# Residue replacements in a minibinder against a CRM domain-containing protein

The target was a CRM domain-containing protein from Betaproteobacteria.

Target sequence: MLQLSSAQRSELRAQAHNLNPVVSIAENGLTEAVLKEIDLNLRAHQLIKIRVYGDSRENRIAFYEQICAQLDAAPVQHIGKLLVVFRPAPIEKAAAEAKKSQNSRRPASEPRKTKRAHQG

Starting minibinder: QLYFDSEEAQDIALYFDSVAEAILRYAAGEPLNSPYGFSEEELEEEYEDFGEELKTEEGFRDFFGDDLSDEIVEYFINRAAELVARYEAIQQ

Predicted complex (target, then binder):
């Protein structure tokens, strides 16, 4: 499970506020297919929102912990039936480029949140 | 901690206020801001959750967690009941 500072988590929560959910966890729960989909979306976007349907908060907490542990992601926010998770780009990619200069899409210190990907 | 000193309490208050306002705008046929990425259909589902789960302390804590005091939880339960009453009044 990745750890974030309080400042990092606060910034990520603000960035996530208006994101649309990209993965849903339905009545079949956190299956291998769902975990794979979450992993793919974390690779593409780093900061994502997940909607959980039809489960108790205890189950949502368990799913959240499992996602973060298995995918080496950080918990950002659990609000209602929404789970927000973050996983930065691999260190080797970031180190190889260094062009981001630890830029994230916070205030204006980073040019982009992903590698020159075509984000509209 | 009656004045929402924790980040979680502040997040819950913001969530509730934003979603409740959007729900009422939707009911009135007004242009919708889509807080938290909700579509209109998802916002209607959220309204049903507010009316169902936020009627009781147990339901509230199942939805938002255990970090708020009983006093603040009762505050939000009362606001959820008011939301339902206002929504129903618009639908009449």

All structures and outcomes were computed rather than measured, with each design judged at its predicted binding interface.

## p.Gly37Ile/p.Phe64Ile

With isoleucine at binder loop position 37 and at position 64 in helix 3, this variant came out behind the starting design in the prediction. Gly37 had lain lightly against target residues His17 to Pro21, while Phe64 had packed against target Ile79 and Gly80 and hydrogen-bonded through its backbone to target Arg57. The variant could not be placed reliably on the target, leaving the role of each replacement unknown.

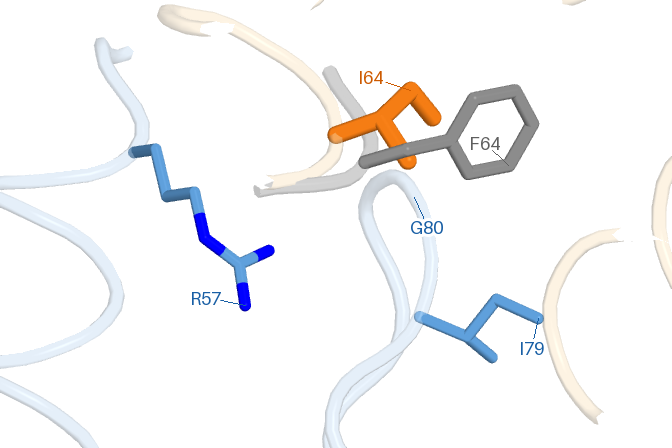
Binder p.Phe64Ile, with the old side chain in gray, the new one in orange and target Arg57, Ile79 and Gly80 in blue. Dashes in these pictures mark polar contacts in a single prediction; the text goes by what most predictions agree on, which may be fewer bonds.

## p.Glu42Asp/p.Phe64Arg

Shortening binder Glu42 in helix 2 to aspartate and replacing Phe64 with arginine also left the variant behind the starting design. Glu42 had only grazed target Arg51 and Tyr53. Again no dependable pose emerged. Both variants lacking Phe64 had now fared poorly, suggesting that its ring suited the surface at target Ile79 and Gly80, although neither changed it alone.

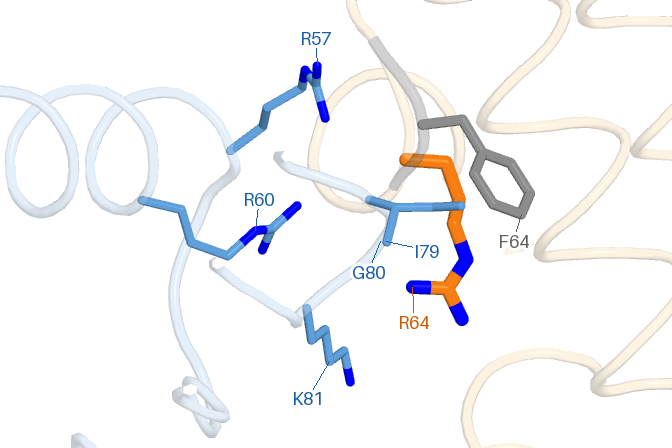
Binder p.Phe64Arg with target Arg57, Arg60, Ile79, Gly80 and Lys81.

## p.Glu8Gln/p.Phe63Tyr

Glutamine for binder Glu8 in helix 1 and tyrosine for Phe63 in helix 3 together came out ahead in the prediction. Glu8 had had no stable partner, whereas Gln8, whose amide can donate hydrogen bonds, bonded to the backbone of target His78. Tyr63 preserved the phenylalanine's packing against target Gly80 and Lys81 and its backbone hydrogen bonds to target Arg57 and Arg60. The new bond may have helped, but the effects could not be separated. This variant became the best design so far.

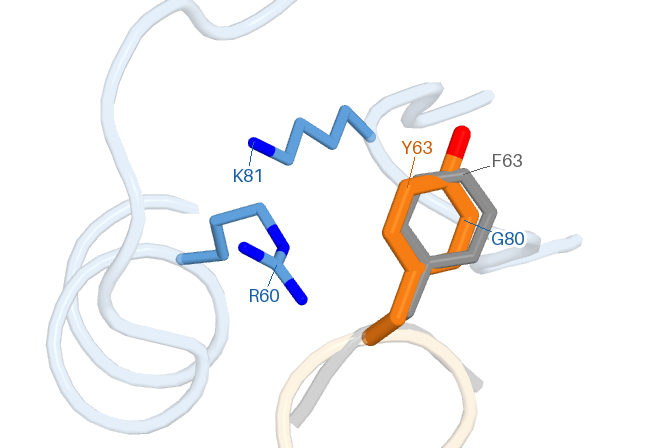
Binder p.Phe63Tyr with target Arg60, Gly80 and Lys81.

## p.Gly37Gln/p.Glu53Tyr

A variant with glutamine for binder Gly37 and tyrosine for Glu53 in helix 2 fell far behind the best design so far. Gln37 rested against target Asn20, which glycine had only skimmed, while neutral Tyr53 lost the salt bridge to target Lys81. Binder Glu45 switched from target Arg51 to Lys81, and binder Tyr15 took over from Phe38 on target Leu82. Both the bulkier loop and the missing charge could have contributed.

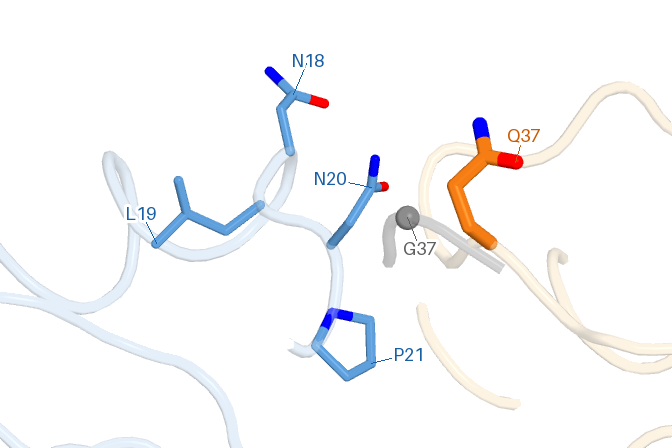
Binder p.Gly37Gln with target Asn18, Leu19, Asn20 and Pro21.

## p.Glu46Asp

Replacing binder Glu46 in helix 2 with aspartate put the variant behind in the prediction. The shorter acid still formed a salt bridge with target Arg51, but binder Glu45 lost its own, and binder Tyr36 and Phe38 came off target Leu82 as binder Tyr15 settled onto it. Holding the arginine with a shorter reach apparently disturbed the surrounding fit.

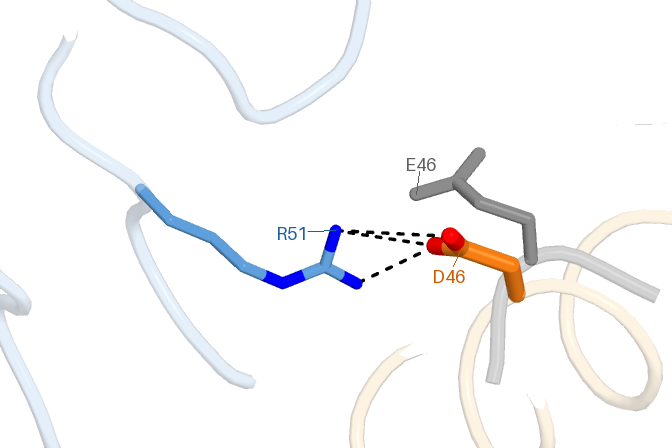
Binder p.Glu46Asp with target Arg51.

## p.Tyr15Phe/p.Asp62Tyr

When binder Tyr15 in helix 1 became phenylalanine and Asp62 in helix 3 became tyrosine, the variant came out far behind. Tyr15 had leaned on target Ile79. Asp62 had hydrogen-bonded to the backbone of target Arg57 and, through its own backbone, to target Arg60. A large ring may fit badly where a small carboxylate approaches the target's main chain, but with no trustworthy pose, the lost hydroxyl at position 15 could not be excluded as a cause.

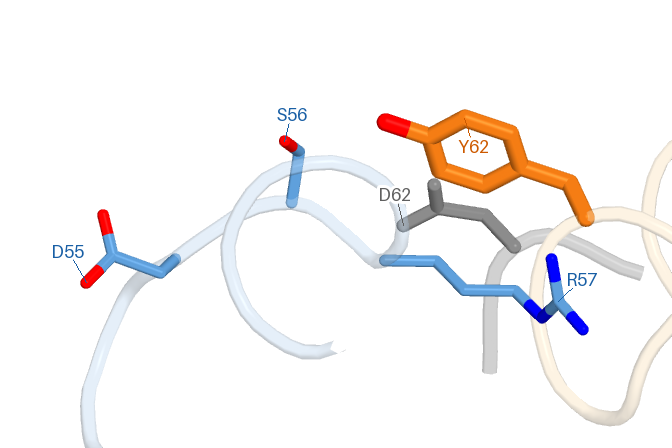
Binder p.Asp62Tyr with target Asp55, Ser56 and Arg57.

## p.Glu7Trp/p.Phe38Trp

Tryptophans at binder position 7 in helix 1 and loop position 38 left the variant behind the best design so far. Glu7 had formed salt bridges with target Arg9 and Arg13, and Phe38 had covered target Leu82. The binder now adopted a different pose, with Trp7 on target Ala14 and His17 and Trp38 on target Lys81. This new packing seemingly did not make up for the original charge pairing and fit.

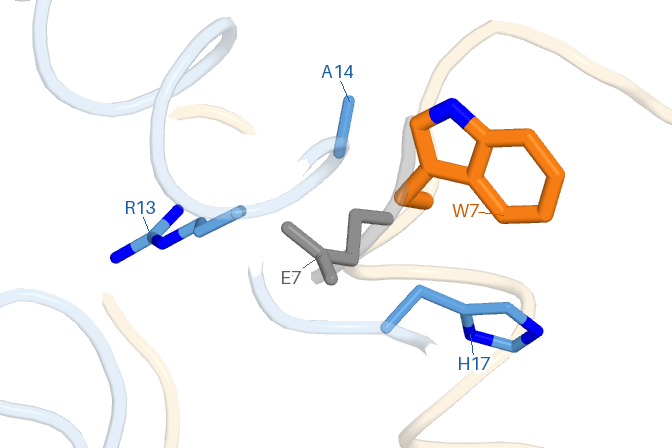
Binder p.Glu7Trp with target Arg13, Ala14 and His17, the old binder superposed on the new pose.

## p.Glu45Asp/p.Glu53His

In binder helix 2, Glu45 became aspartate and Glu53 became histidine, and the pair came out behind in the prediction. Glu45 had paired with target Arg51 and both hydrogen-bonded to and packed against target Tyr53. Asp45 held none of these contacts, probably for lack of reach. His53 gave up the salt bridge to target Lys81 and merely brushed target Asp55, and binder Asp62 lost its bond to the backbone of target Arg57.

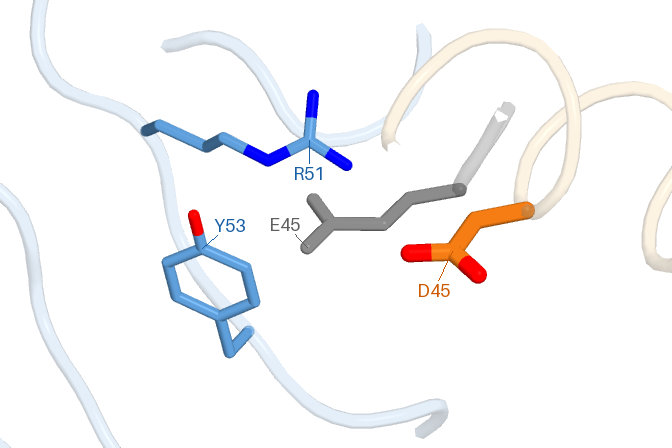
Binder p.Glu45Asp with target Arg51 and Tyr53.

## p.Ile12Val/p.Phe38Leu

Valine for binder Ile12 in helix 1, combined with leucine for Phe38, came out ahead of the best design so far. Val12 largely withdrew from target Ile79, while Leu38 kept the hydrophobic contact with target Leu82. The backbone of binder Gly37 gained a hydrogen bond to target Asn20, although binder Glu7 stopped packing against target Arg13 and binder Asp11 lost its bond to target Gln77. The smaller side chains may have let the loop settle more closely. Both replacements were carried forward.

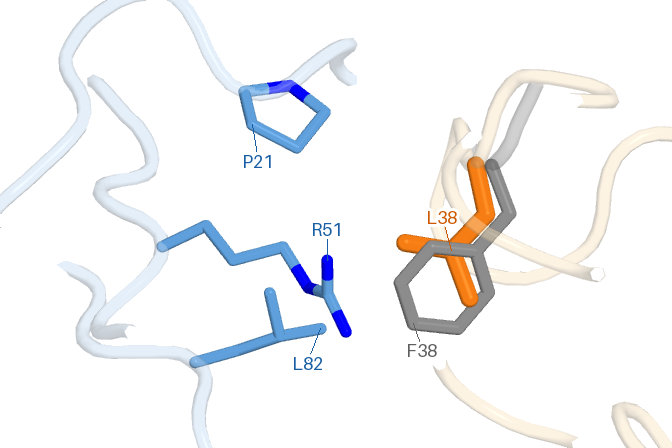
Binder p.Phe38Leu with target Pro21, Arg51 and Leu82.

## p.Tyr36Thr

Threonine in place of binder loop residue Tyr36 came out about level in the prediction and was not retained. The ring's packing against target His17 and Leu82 disappeared, but the backbone hydrogen bond to target Lys49 survived. Binder Gly37 lost its bond to target Asn20, while binder Glu7, Asp11 and Val12 recovered contacts with target Arg13, Gln77 and Ile79, respectively. Gains along helix 1 may have offset losses in the loop.

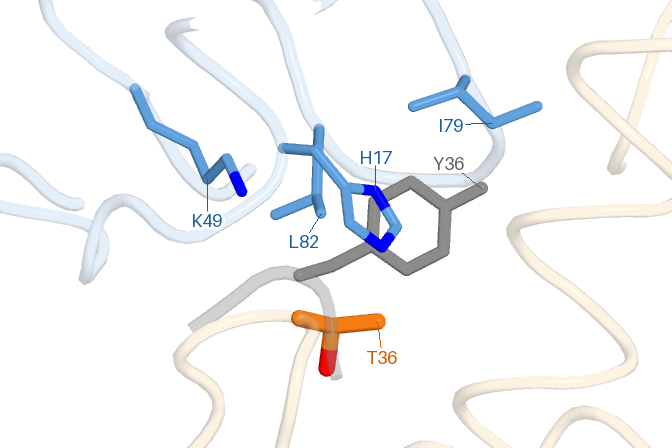
Binder p.Tyr36Thr with target His17, Lys49, Ile79 and Leu82.

## p.Asp62Glu/p.Tyr63Gly

Lengthening binder Asp62 to glutamate while reducing Tyr63 to glycine put the variant far behind. Glu62 kept the aspartate's hydrogen bonds but not its packing against target Ser56. Gly63 still bonded to target Arg57, yet lost the bond to target Arg60 and the packing against target Gly80 and Lys81. Removing the ring was a plausible cause, particularly as glycine also tends to destabilize helices, but it was not tested alone.

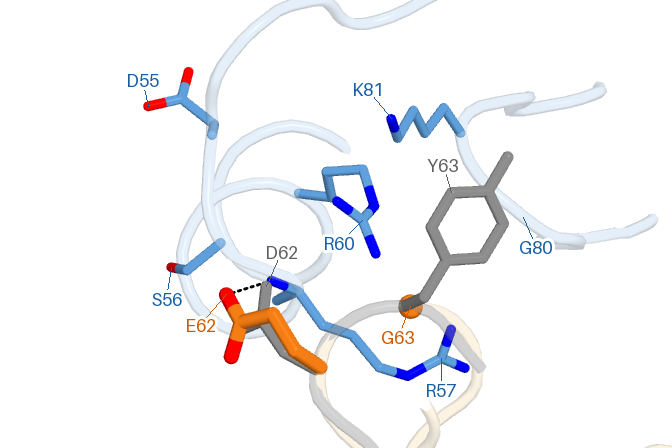
Binder p.Asp62Glu/p.Tyr63Gly with target Asp55, Ser56, Arg57, Arg60, Gly80 and Lys81.

## p.Gly37Gln

On its own, glutamine for binder Gly37 came out far behind the best design so far. The backbone hydrogen bond to target Asn20 gave way to packing against target Leu19 and Asn20. Binder Leu38 left target Leu82 and binder Glu45 lost its hydrogen bond to target Tyr53, although binder Glu42 gained a salt bridge to target Arg51. This variant isolated the cost to position 37, where a side chain probably kept the loop from seating properly.

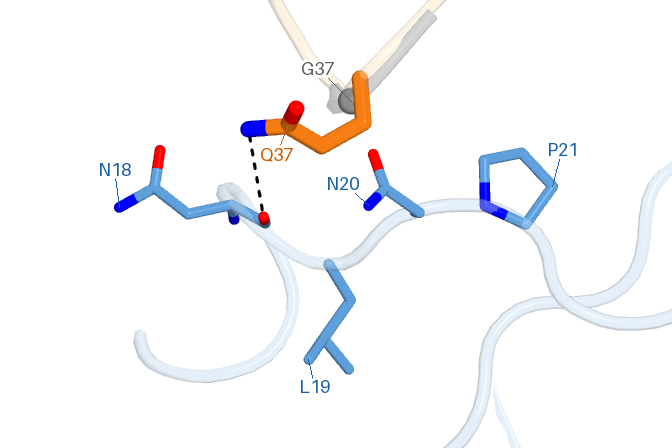
Binder p.Gly37Gln with target residues Asn18 to Pro21.

## p.Leu32Val

The replacement of binder loop residue Leu32 by valine came out ahead in the prediction and was carried forward. Neither side chain made lasting contact with the target, so the contacts did not explain the gain.

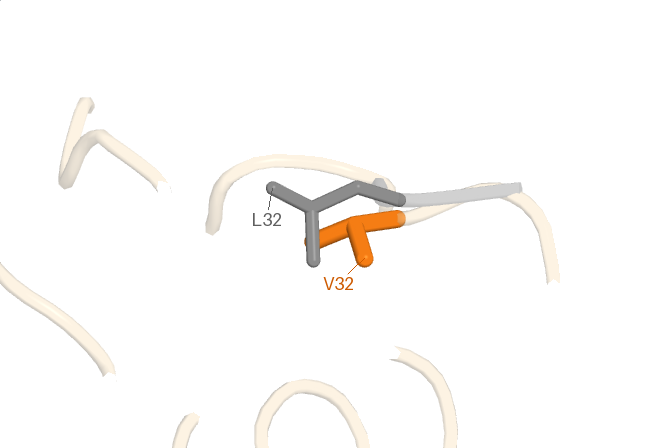
Binder p.Leu32Val, with the old binder superposed on the new pose and no target residue near enough to draw.

## p.Glu42Asn/p.Glu48Lys

With asparagine for Glu42 and lysine for Glu48 in binder helix 2, the variant fell behind. Glu42 had lain against target Arg51, whereas Asn42 only grazed it, and binder Asp49 gained a salt bridge to that arginine. Position 48 had no regular partner before or after. Lost packing may have mattered, as may the reduced negative charge facing a basic surface.

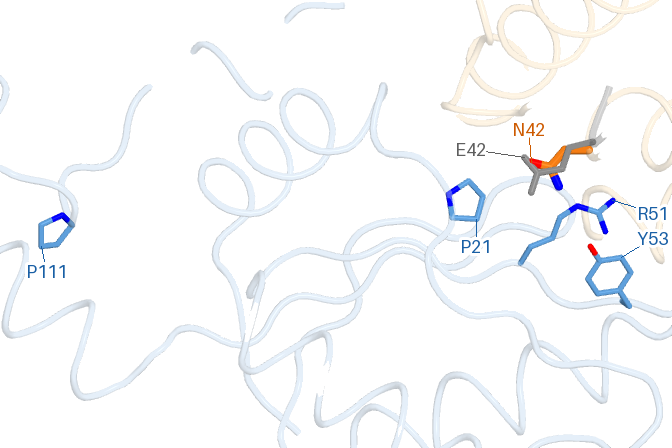
Binder p.Glu42Asn with target Pro21, Arg51, Tyr53 and Pro111.

## p.Gly37Ile/p.Gly65Thr

Isoleucine and threonine replaced the binder loop residues Gly37 and Gly65, respectively, and the variant came out far behind in the prediction. Ile37 lost the hydrogen bond to target Asn20, while position 65 remained at the fringe of target Arg57. The pose shifted, moving binder Leu38 from target Leu82 to Asn20 and Pro21 and passing the bond with target Lys49 from binder Tyr36 to Pro35. The slippage was consistent with crowding at position 37.

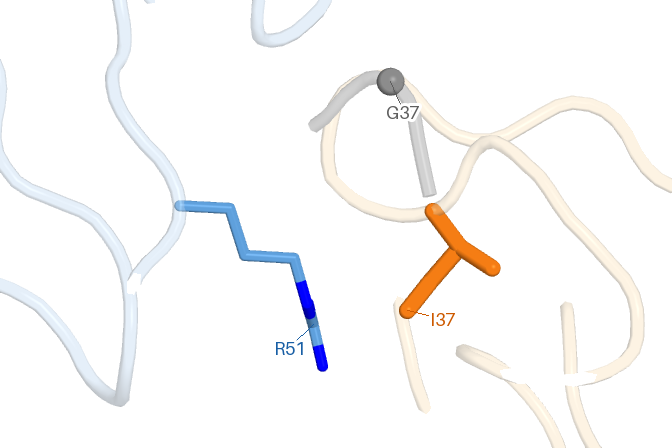
Binder p.Gly37Ile with target Arg51, the old binder superposed on the new pose.

## p.Gly37Tyr/p.Glu53His

Tyrosine at binder position 37 and histidine at 53 left the variant far behind the best design so far. Tyr37 found no stable partner in place of target Asn20. His53 removed a like-charge approach to target Asp55 but also the salt bridge to target Lys81. As the pose shifted, binder helix 1 gained contacts, while binder Tyr36 lost its bond to target Lys49 and binder Leu38 left target Leu82, again suggesting a displaced loop.

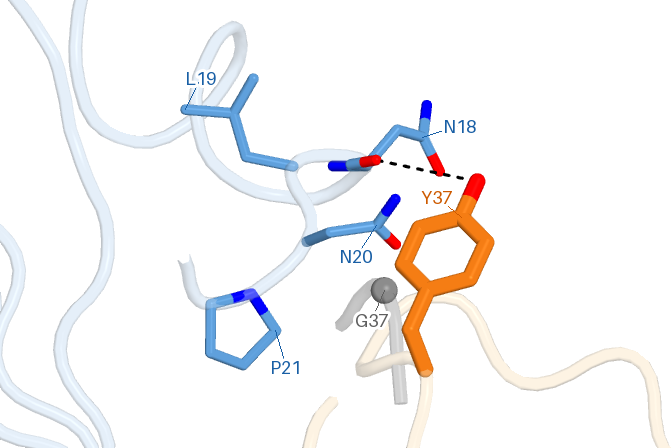
Binder p.Gly37Tyr with target Asn18, Leu19, Asn20 and Pro21.

## The final design and the target's preferences

The best design overall carried p.Glu8Gln/p.Ile12Val/p.Leu32Val/p.Phe38Leu/p.Phe63Tyr. It came out far ahead of the starting design, with a confidently predicted interface.

Final sequence: QLYFDSEQAQDVALYFDSVAEAILRYAAGEPVNSPYGLSEEELEEEYEDFGEELKTEEGFRDYFGDDLSDEIVEYFINRAAELVARYEAIQQ

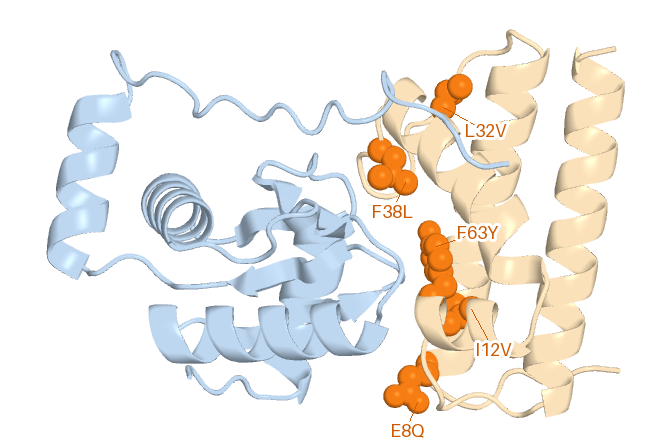
The final complex, with the target in pale blue, the binder in pale orange and side chains that differ from the start as orange spheres.

The predictions most clearly favored glycine at binder position 37, with its backbone against target Asn20. Every variant with a side chain there fell behind. Beside it, a medium-sized hydrophobic residue at 38 suited target Leu82, while position 36 tolerated tyrosine or threonine, both keeping the backbone bond to target Lys49. In helix 3, the predictions favored aspartate at 62 and aromatic rings at 63 and 64 over target Ile79 to Lys81, with binder Tyr15 also on Ile79, although this evidence came from paired replacements.

Acidic binder residues matched the target's basic ones: Glu7 and Asp11 met target Arg13; Glu42, Glu45 and Glu46 met target Arg51; and Asp49 and Glu53 met target Lys81. The length of glutamate was preferred at 46, and probably at 45. Binder Gln8 and Val12 were favored only as parts of pairs, and Val32 for no evident reason. Overall, the predictions favored designs that avoided adding bulk at 37 and 38, removing the rings of helix 3, or shortening or neutralizing the acids of helix 2.